Engineer: A tryptophan sits on a loop beside a helix at this site on the bleomycin resistance protein from Achromobacter. Our binder is an antibody Fv, with its heavy chain (HC) and light chain (LC) each numbered sequentially.

Target: MNFQITVSSIEPLLDALSEAGWPLYLAPEEKWYRSNAVELGVRQFLVQDPDGYLVRFSAKVGERKCWAAVVDK

Starting design: VH: EVQLVESGGGLVQPGGSLRLSCAASGFSVLAYLIHWVRQAPGKGLEWVARIVEIFGRINYADSVKGRFTISADTSKNTAYLQMNSLRAEDTAVYYCARGLSRSTGNVFAYWGQGTLVTVSS VL: DIQMTQSPSSLSASVGDRVTITCRASQDISNYLAWYQQKPGKAPKLLIYSADTLQSGVPSRFSGSGSGTDFTLTISSLQPEDFATYYCQQDYSFPLTFGQGTKVEIK

Predicted structure:
């Protein structure tokens, strides 16, 4: 079971989790997702909450043109 | 060092409201499990609520659901218990407690000294 | 809800006595059991967690044992500062629940 929480920045959360000893399920990564004519960039990581739910934290890092979509227009 | 200091207790009439504060020091309330535990005069311990602020995870005892709200303000490093629709049976010393560690977060290693709430006509 | 039942409710003992307090869970809770000591007017103090693991700073005369439904707190040689009320608590499932307490008094 996955939950997603959108935040303004993941770094303060990573610092707090590290201080409190939370291991990450998936280390921080940057991913780009296609959305119409653009790609949306996020920094994200996964961690299990105290009840075993898998939680994704993500923060928007940018937007860029999707070359395939631009060409077809 | 880890410290928890409760405040906000007092005398209140049935149906009234009161907000308790738990000021934390020596750790951030953001990623630790914070609990409220209460003890009626001459009685045993009763768990009331838990919050893990970073995950937005909150749990309540059935006896307080819908009436009490646990919250945290990370900028003040403080947890709160908003108590509404108070009843005589809510009369107790209210303790704020922190879990021992991530994996034993529901075992209370650190406690404040408590704040007394008296609900009486 | 998991009901926790302590026995005895109270006891009288002398300094130097071996004291045993039991706690029974209404269902199997594996080793998810903690013990606390509370003195009048004070907050509880964690003694034992995970049934048998001694909390840092707690004297070695305190020990815990058991798993499943039956658990025991033992004080091997009672000291003057050990006269208090003792509580067990399960952390297996919500709601978190405590035993009713065992008061240890001076004989």

What surrounds that tryptophan?

Analyst: Target Trp22 lies near helix residues Leu13 to Ala20, strand residues Val47, Val55 and Phe57, and an acidic pair, Asp49 and Asp51. All structures and binding outcomes here come from computation, not measurement.

Engineer: The first candidate is HC Y32I/R50H. HC Tyr32 hydrogen-bonds to the target's Glu19 backbone and touches Ala20, while HC Arg50 forms a salt bridge with target Asp51. What happens?

Analyst: It is predicted to bind much more weakly. Isoleucine keeps only the Ala20 contact, and histidine finds no stable partner. Losing two polar links probably hurts, though their shares are unknown.

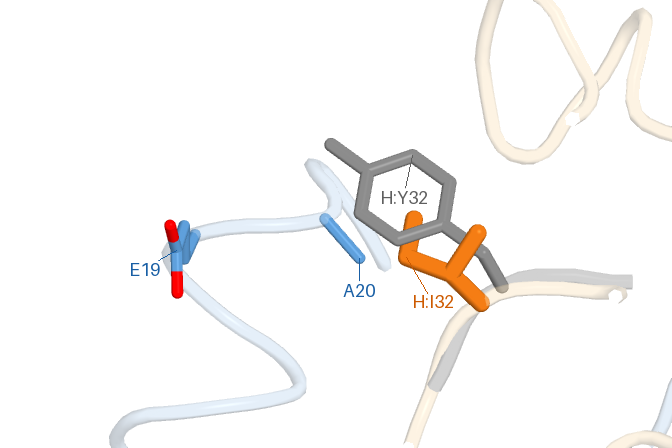
HC Y32I beside target Glu19 and Ala20, with the old side chain gray, the new one orange and target residues blue. Each close-up shows one of several predicted models, with close polar atoms joined by dashes; the text goes by what most predictions agree on, which may be fewer bonds.

Engineer: What about HC A31L/R57P? HC Ala31 rests against target Ala16 and Leu17, its backbone hydrogen-bonding to Trp22. HC Arg57 bridges to both target aspartates and touches Tyr53.

Analyst: Predicted affinity is far lower, and no reliable binding arrangement emerges. Leucine may crowd the helix, while proline removes a charge and constrains the loop.

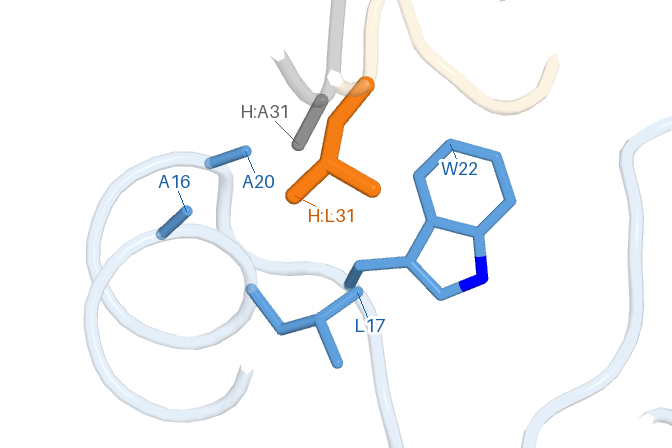
HC A31L with target Ala16, Leu17, Ala20 and Trp22.

Engineer: HC F55D/R57Y changes that arginine along with HC Phe55, which contacts target Trp22, Val47, Asp49, Pro50, Val55 and Phe57.

Analyst: The pair is predicted to be severely damaging, leaving the pose uncertain. Aspartate plausibly suits this largely hydrophobic patch poorly, and tyrosine offers the acidic pair no positive charge.

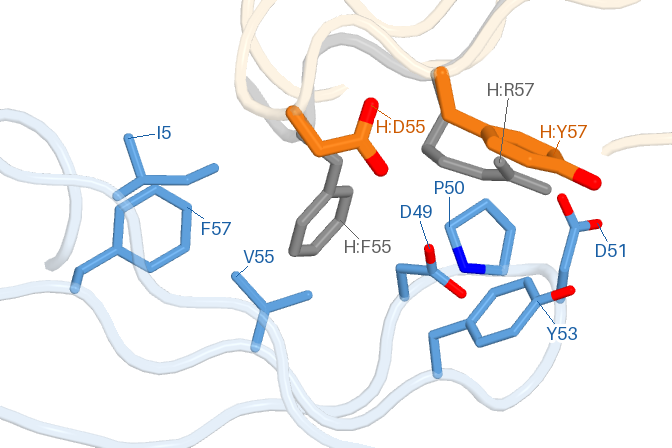
HC F55D/R57Y overlaid on the earlier design's pose, near target Asp49, Pro50, Asp51 and Phe57.

Engineer: Next is HC R102N/LC Y92N. HC Arg102 lies against target Trp22 and Pro23, and LC Tyr92 has no lasting target contact.

Analyst: This outperforms the start in silico and becomes the working design. HC Asn102 still touches Trp22, and its amide may help, since the residue now hydrogen-bonds to the target's Gly21 backbone. LC Asn92 makes no steady contact, but an indirect contribution remains possible.

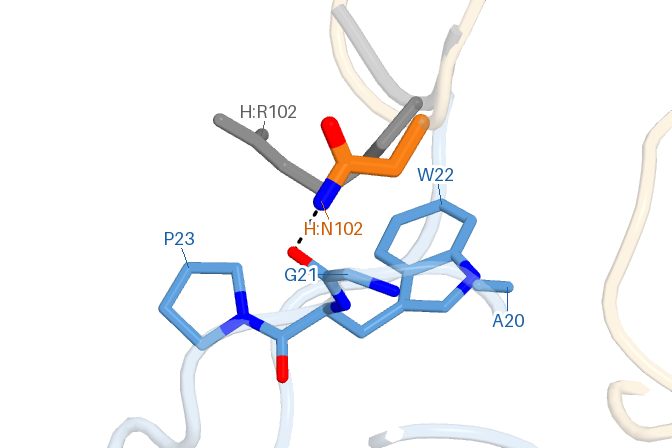
HC R102N with target Ala20, Gly21, Trp22 and Pro23.

Engineer: On that design, consider HC L33I/R57S. HC Leu33 touches target Trp22 and Pro50, and HC Arg57 still pairs with both aspartates.

Analyst: The modelled interface deteriorates. Isoleucine keeps only Trp22, serine merely touches Pro50, and HC Arg50 also loses its salt bridge. The acidic pair loses its charged partners, which probably matters.

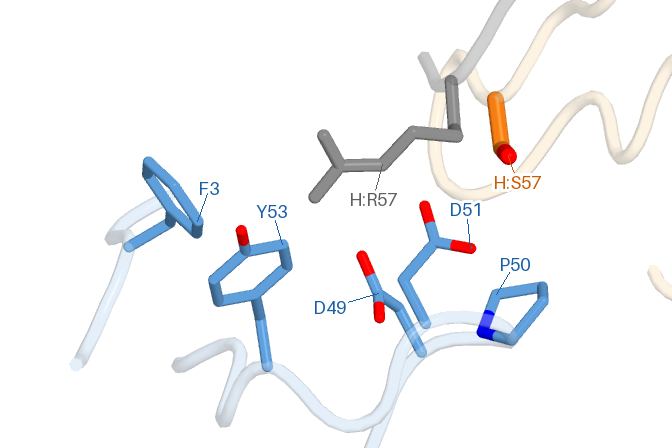
HC R57S near target Asp49, Pro50, Asp51 and Tyr53.

Engineer: And HC L30F/R50K? HC Leu30 sits against target Ala16, and HC Arg50 pairs with Asp51.

Analyst: Predicted affinity is much lower. Both contacts survive, although HC Ala31 loses target Leu17. The larger ring might shift the loop, but the contacts hardly explain so large a drop.

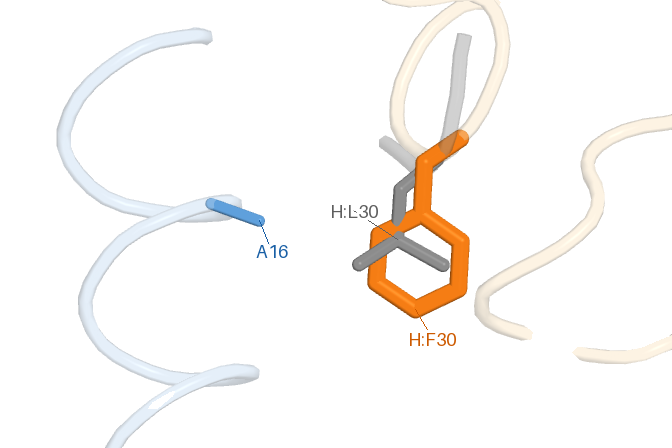
HC L30F beside target Ala16.

Engineer: HC L33A/N102D alters two neighbours of target Trp22. HC Leu33 also reaches Pro50, and HC Asn102 bonds to the Gly21 backbone.

Analyst: It underperforms badly in silico. Alanine loses both contacts, aspartate keeps Trp22 without the hydrogen bond, and HC Ile54 loses target Phe57. Thinner packing and another negative charge near an acidic site could both contribute.

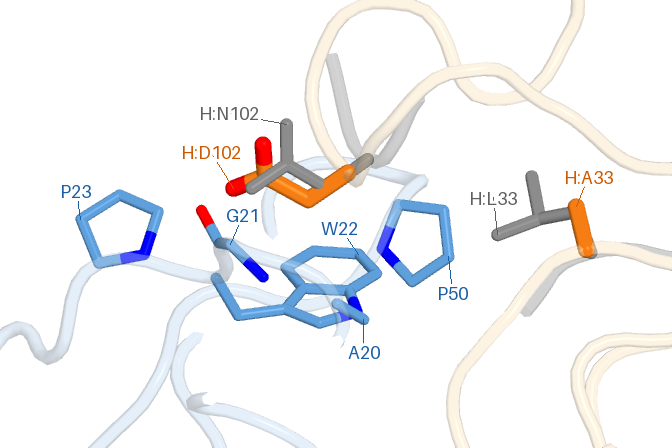
HC L33A/N102D with target Gly21, Trp22, Pro23 and Pro50.

Engineer: How does HC A31R/L33V fare? HC Ala31 is against the target helix, and HC Leu33 spans Trp22 and Pro50.

Analyst: It is predicted to bind far more weakly, with no dependable pose. Like the earlier leucine, arginine may be too large for HC position 31, though the shorter valine could also be responsible.

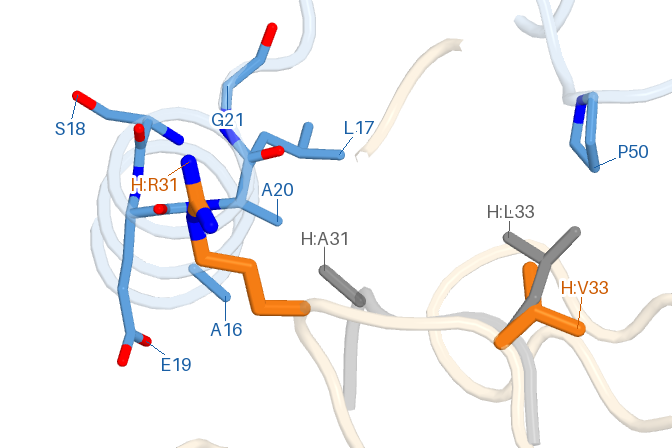
HC A31R/L33V superimposed on the earlier design's pose, near target Ala16, Leu17, Ala20 and Pro50.

Engineer: Take HC I54V/N102K. HC Ile54 contacts target Leu13, Leu17 and Phe57, while HC Asn102 contacts Gly21 and Trp22.

Analyst: Predicted affinity is lower. Valine loses Leu17, which HC Phe55 picks up. Lysine keeps Trp22 and trades the Gly21 bond for a backbone bond to Ala20. The HC Arg50 bridge and HC Leu33's Pro50 contact also disappear, suggesting a less snug fit overall.

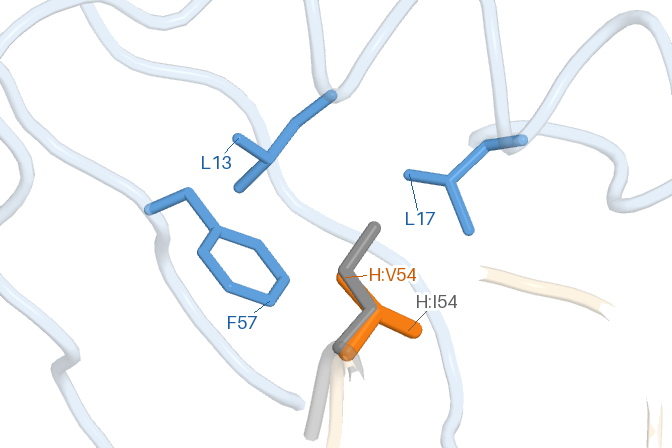
HC I54V with target Leu13, Leu17 and Phe57.

Engineer: HC R50G/N59S replaces the arginine paired with target Asp51 and an asparagine that only grazes it.

Analyst: This is predicted to be damaging. Neither new residue holds a target contact, HC Leu33 loses Pro50, and HC Arg57 loses Tyr53. New contacts along the target helix apparently fail to compensate.

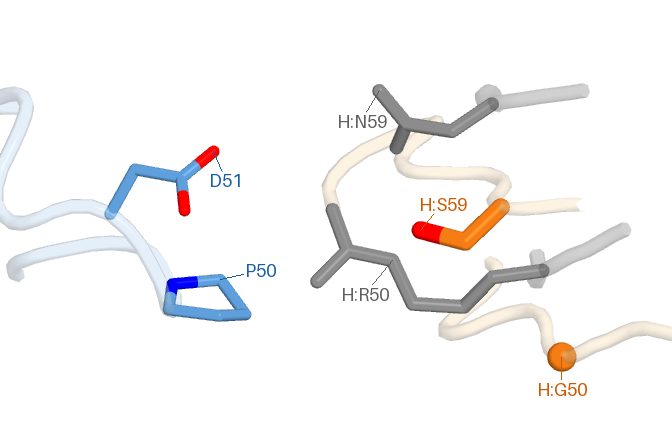
HC R50G/N59S near target Pro50 and Asp51.

Engineer: What of HC S28T/R57K? HC Ser28 brushes target Glu19, and HC Arg57 bridges to Asp49 and Asp51 while touching Tyr53.

Analyst: The modelled interface improves, making this the working design. Lysine retains both salt bridges and lies against Asp51 instead of Tyr53, while threonine lightly touches Ala16 and Glu19. The slimmer cation may fit the acidic pair better, but either replacement could supply the gain.

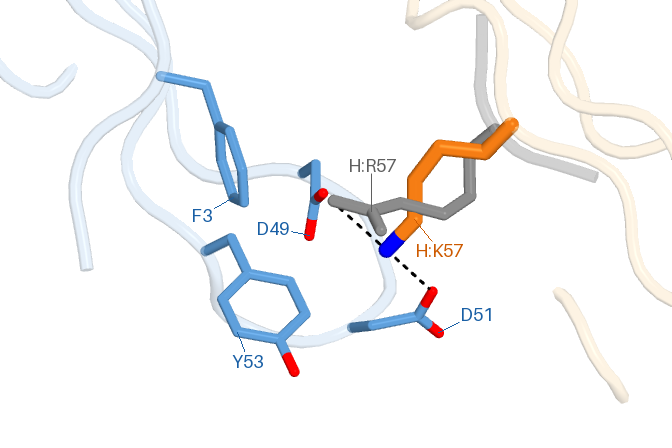
HC R57K with target Asp49, Asp51 and Tyr53.

Engineer: Then comes HC K57R/N102K, replacing the lysine at the target aspartates and the asparagine at Gly21 and Trp22.

Analyst: It is predicted to bind more weakly. Arginine keeps both bridges but loses the close fit against Asp51, and HC Lys102 touches Trp22 without bonding to Gly21. Those losses may outweigh HC Thr28's new hydrogen bonds to target Glu19.

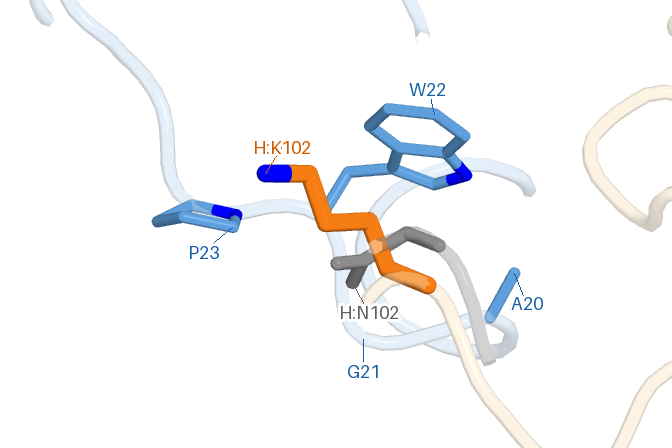
HC N102K with target Ala20, Gly21, Trp22 and Pro23.

Engineer: HC R50I/F55L changes a partner of target Asp51 and the ring lying among Trp22 and the strands.

Analyst: The candidate underperforms heavily in silico, and its placement is unresolved. Leucine is hydrophobic but may not fill the ring's space, while isoleucine cannot form a salt bridge.

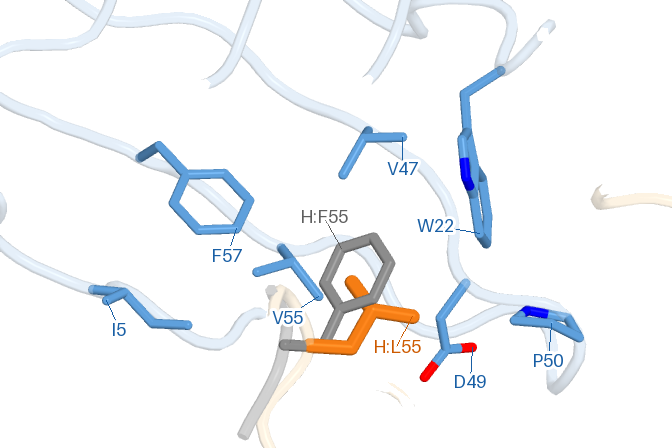
HC F55L with target Trp22, Val47, Pro50, Val55 and Phe57.

Engineer: And HC L33F/R50G? HC Leu33 contacts target Trp22 and Pro50, and HC Arg50 bridges to Asp51.

Analyst: This is predicted to be tolerated, with about the same result, so the working design stays. Phenylalanine keeps both contacts and glycine makes none. HC Thr28 gains bonds to target Glu19, while HC Val52 loses Pro50 and HC Phe55 loses Phe57. The larger ring may offset the missing arginine, so that bridge appears dispensable in some settings.

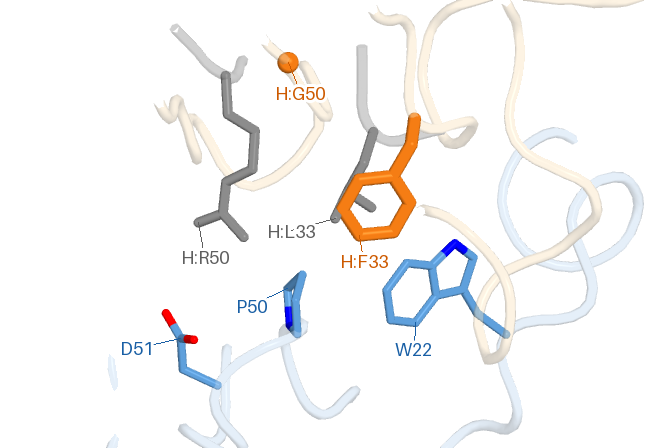
HC L33F/R50G with target Trp22, Pro50 and Asp51.

Engineer: Consider HC Y32K/N102Y. HC Tyr32 bonds to the target's Glu19 backbone and touches Ala20. HC Asn102 bonds to Gly21 and touches Trp22.

Analyst: It is predicted to bind more tightly and is carried forward as the working design. Lysine keeps Ala20 and forms a salt bridge with Glu19, to which HC Thr28 also hydrogen-bonds. Tyrosine lies against Trp22 and Pro23. Charge pairing and ring packing plausibly outweigh the lost Gly21 bond, HC Ala31's bond to Trp22 and HC Ile54's Phe57 contact.

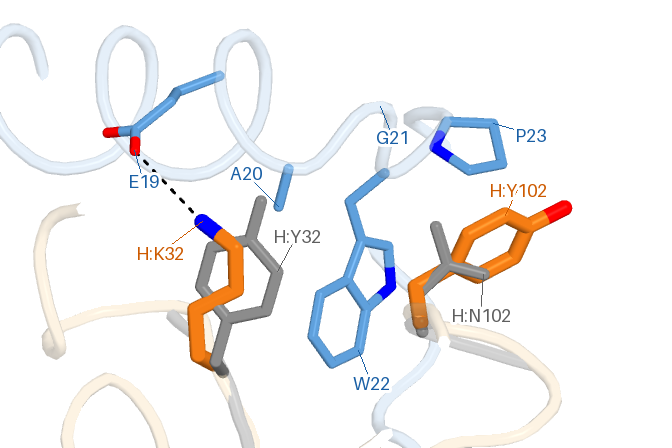
HC Y32K/N102Y with target Glu19, Ala20, Trp22 and Pro23.

Engineer: What does HC V52I/I54A do? HC Val52 touches target Pro50, and HC Ile54 touches Leu13 and Leu17.

Analyst: Predicted affinity is lower. HC Ile52 adds Trp22, but alanine only skims Leu13 and Phe57. Together with the earlier valine candidate, this suggests HC position 54 needs enough bulk to reach Leu17.

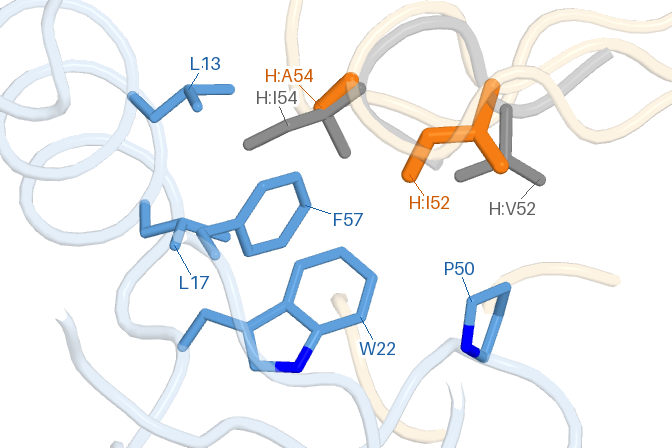
HC V52I/I54A with target Leu13, Leu17, Trp22, Pro50 and Phe57.

Engineer: HC L30F/F55L swaps the leucine at target Ala16 and the ring contacting Trp22 and the strands.

Analyst: It is predicted to be highly damaging, and no trustworthy pose results. Each replacement has appeared in another much poorer candidate, so excess bulk at the helix and a missing ring are both suspects.

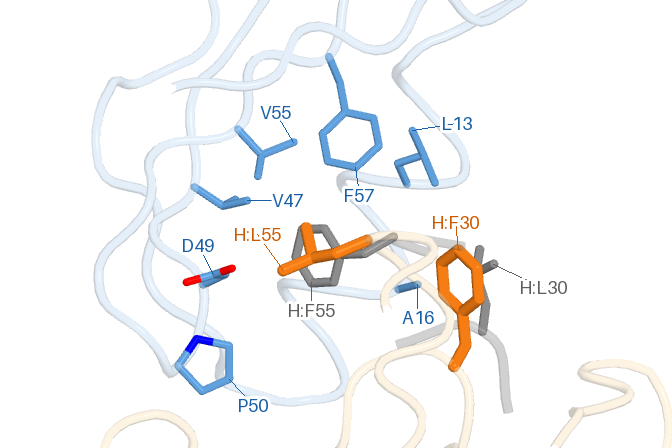
HC L30F/F55L near target Ala16, Val47, Pro50, Val55 and Phe57.

Engineer: Which design comes out best overall?

Analyst: The one carrying HC S28T/Y32K/R57K/R102Y and LC Y92N. It far outperforms the start in silico, with a confidently modelled interface.

Final design: VH: EVQLVESGGGLVQPGGSLRLSCAASGFTVLAKLIHWVRQAPGKGLEWVARIVEIFGKINYADSVKGRFTISADTSKNTAYLQMNSLRAEDTAVYYCARGLSYSTGNVFAYWGQGTLVTVSS VL: DIQMTQSPSSLSASVGDRVTITCRASQDISNYLAWYQQKPGKAPKLLIYSADTLQSGVPSRFSGSGSGTDFTLTISSLQPEDFATYYCQQDNSFPLTFGQGTKVEIK

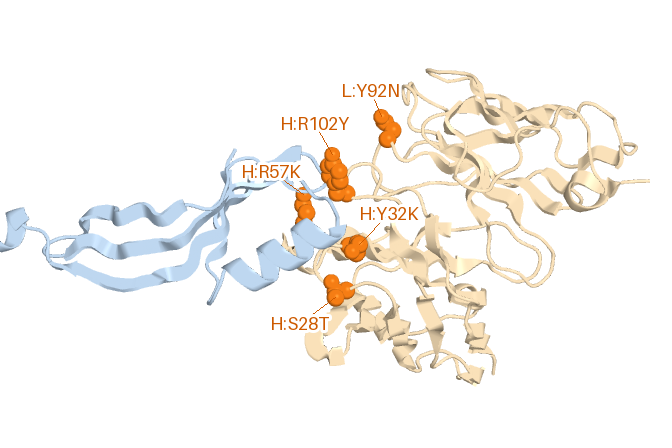
The final complex, with the target pale blue, the binder pale orange and side chains that differ from the start as orange spheres.

Engineer: So what does this target want from a binder?

Analyst: The predictions favor a hydrophobic centre flanked by positive charges, all supplied by the HC. Phe55 provides a ring for the patch between target Trp22 and the strands, supported by HC Leu33, Val52 and Ile54, while HC Tyr102 covers target Trp22 and Pro23. HC Lys57 pairs with target Asp49 and Asp51, aided by the more negotiable HC Arg50. At the helix, HC Lys32 and Thr28 engage target Glu19, and HC Leu30 and Ala31 lie against Ala16.

Replacements came in pairs, so these preferences are inferences. The predictions favor avoiding extra bulk at HC 30 and 31, smaller side chains at HC 33 and 54, loss of the ring at HC 55, loss of the positive charge at HC 57, and aspartate next to target Trp22.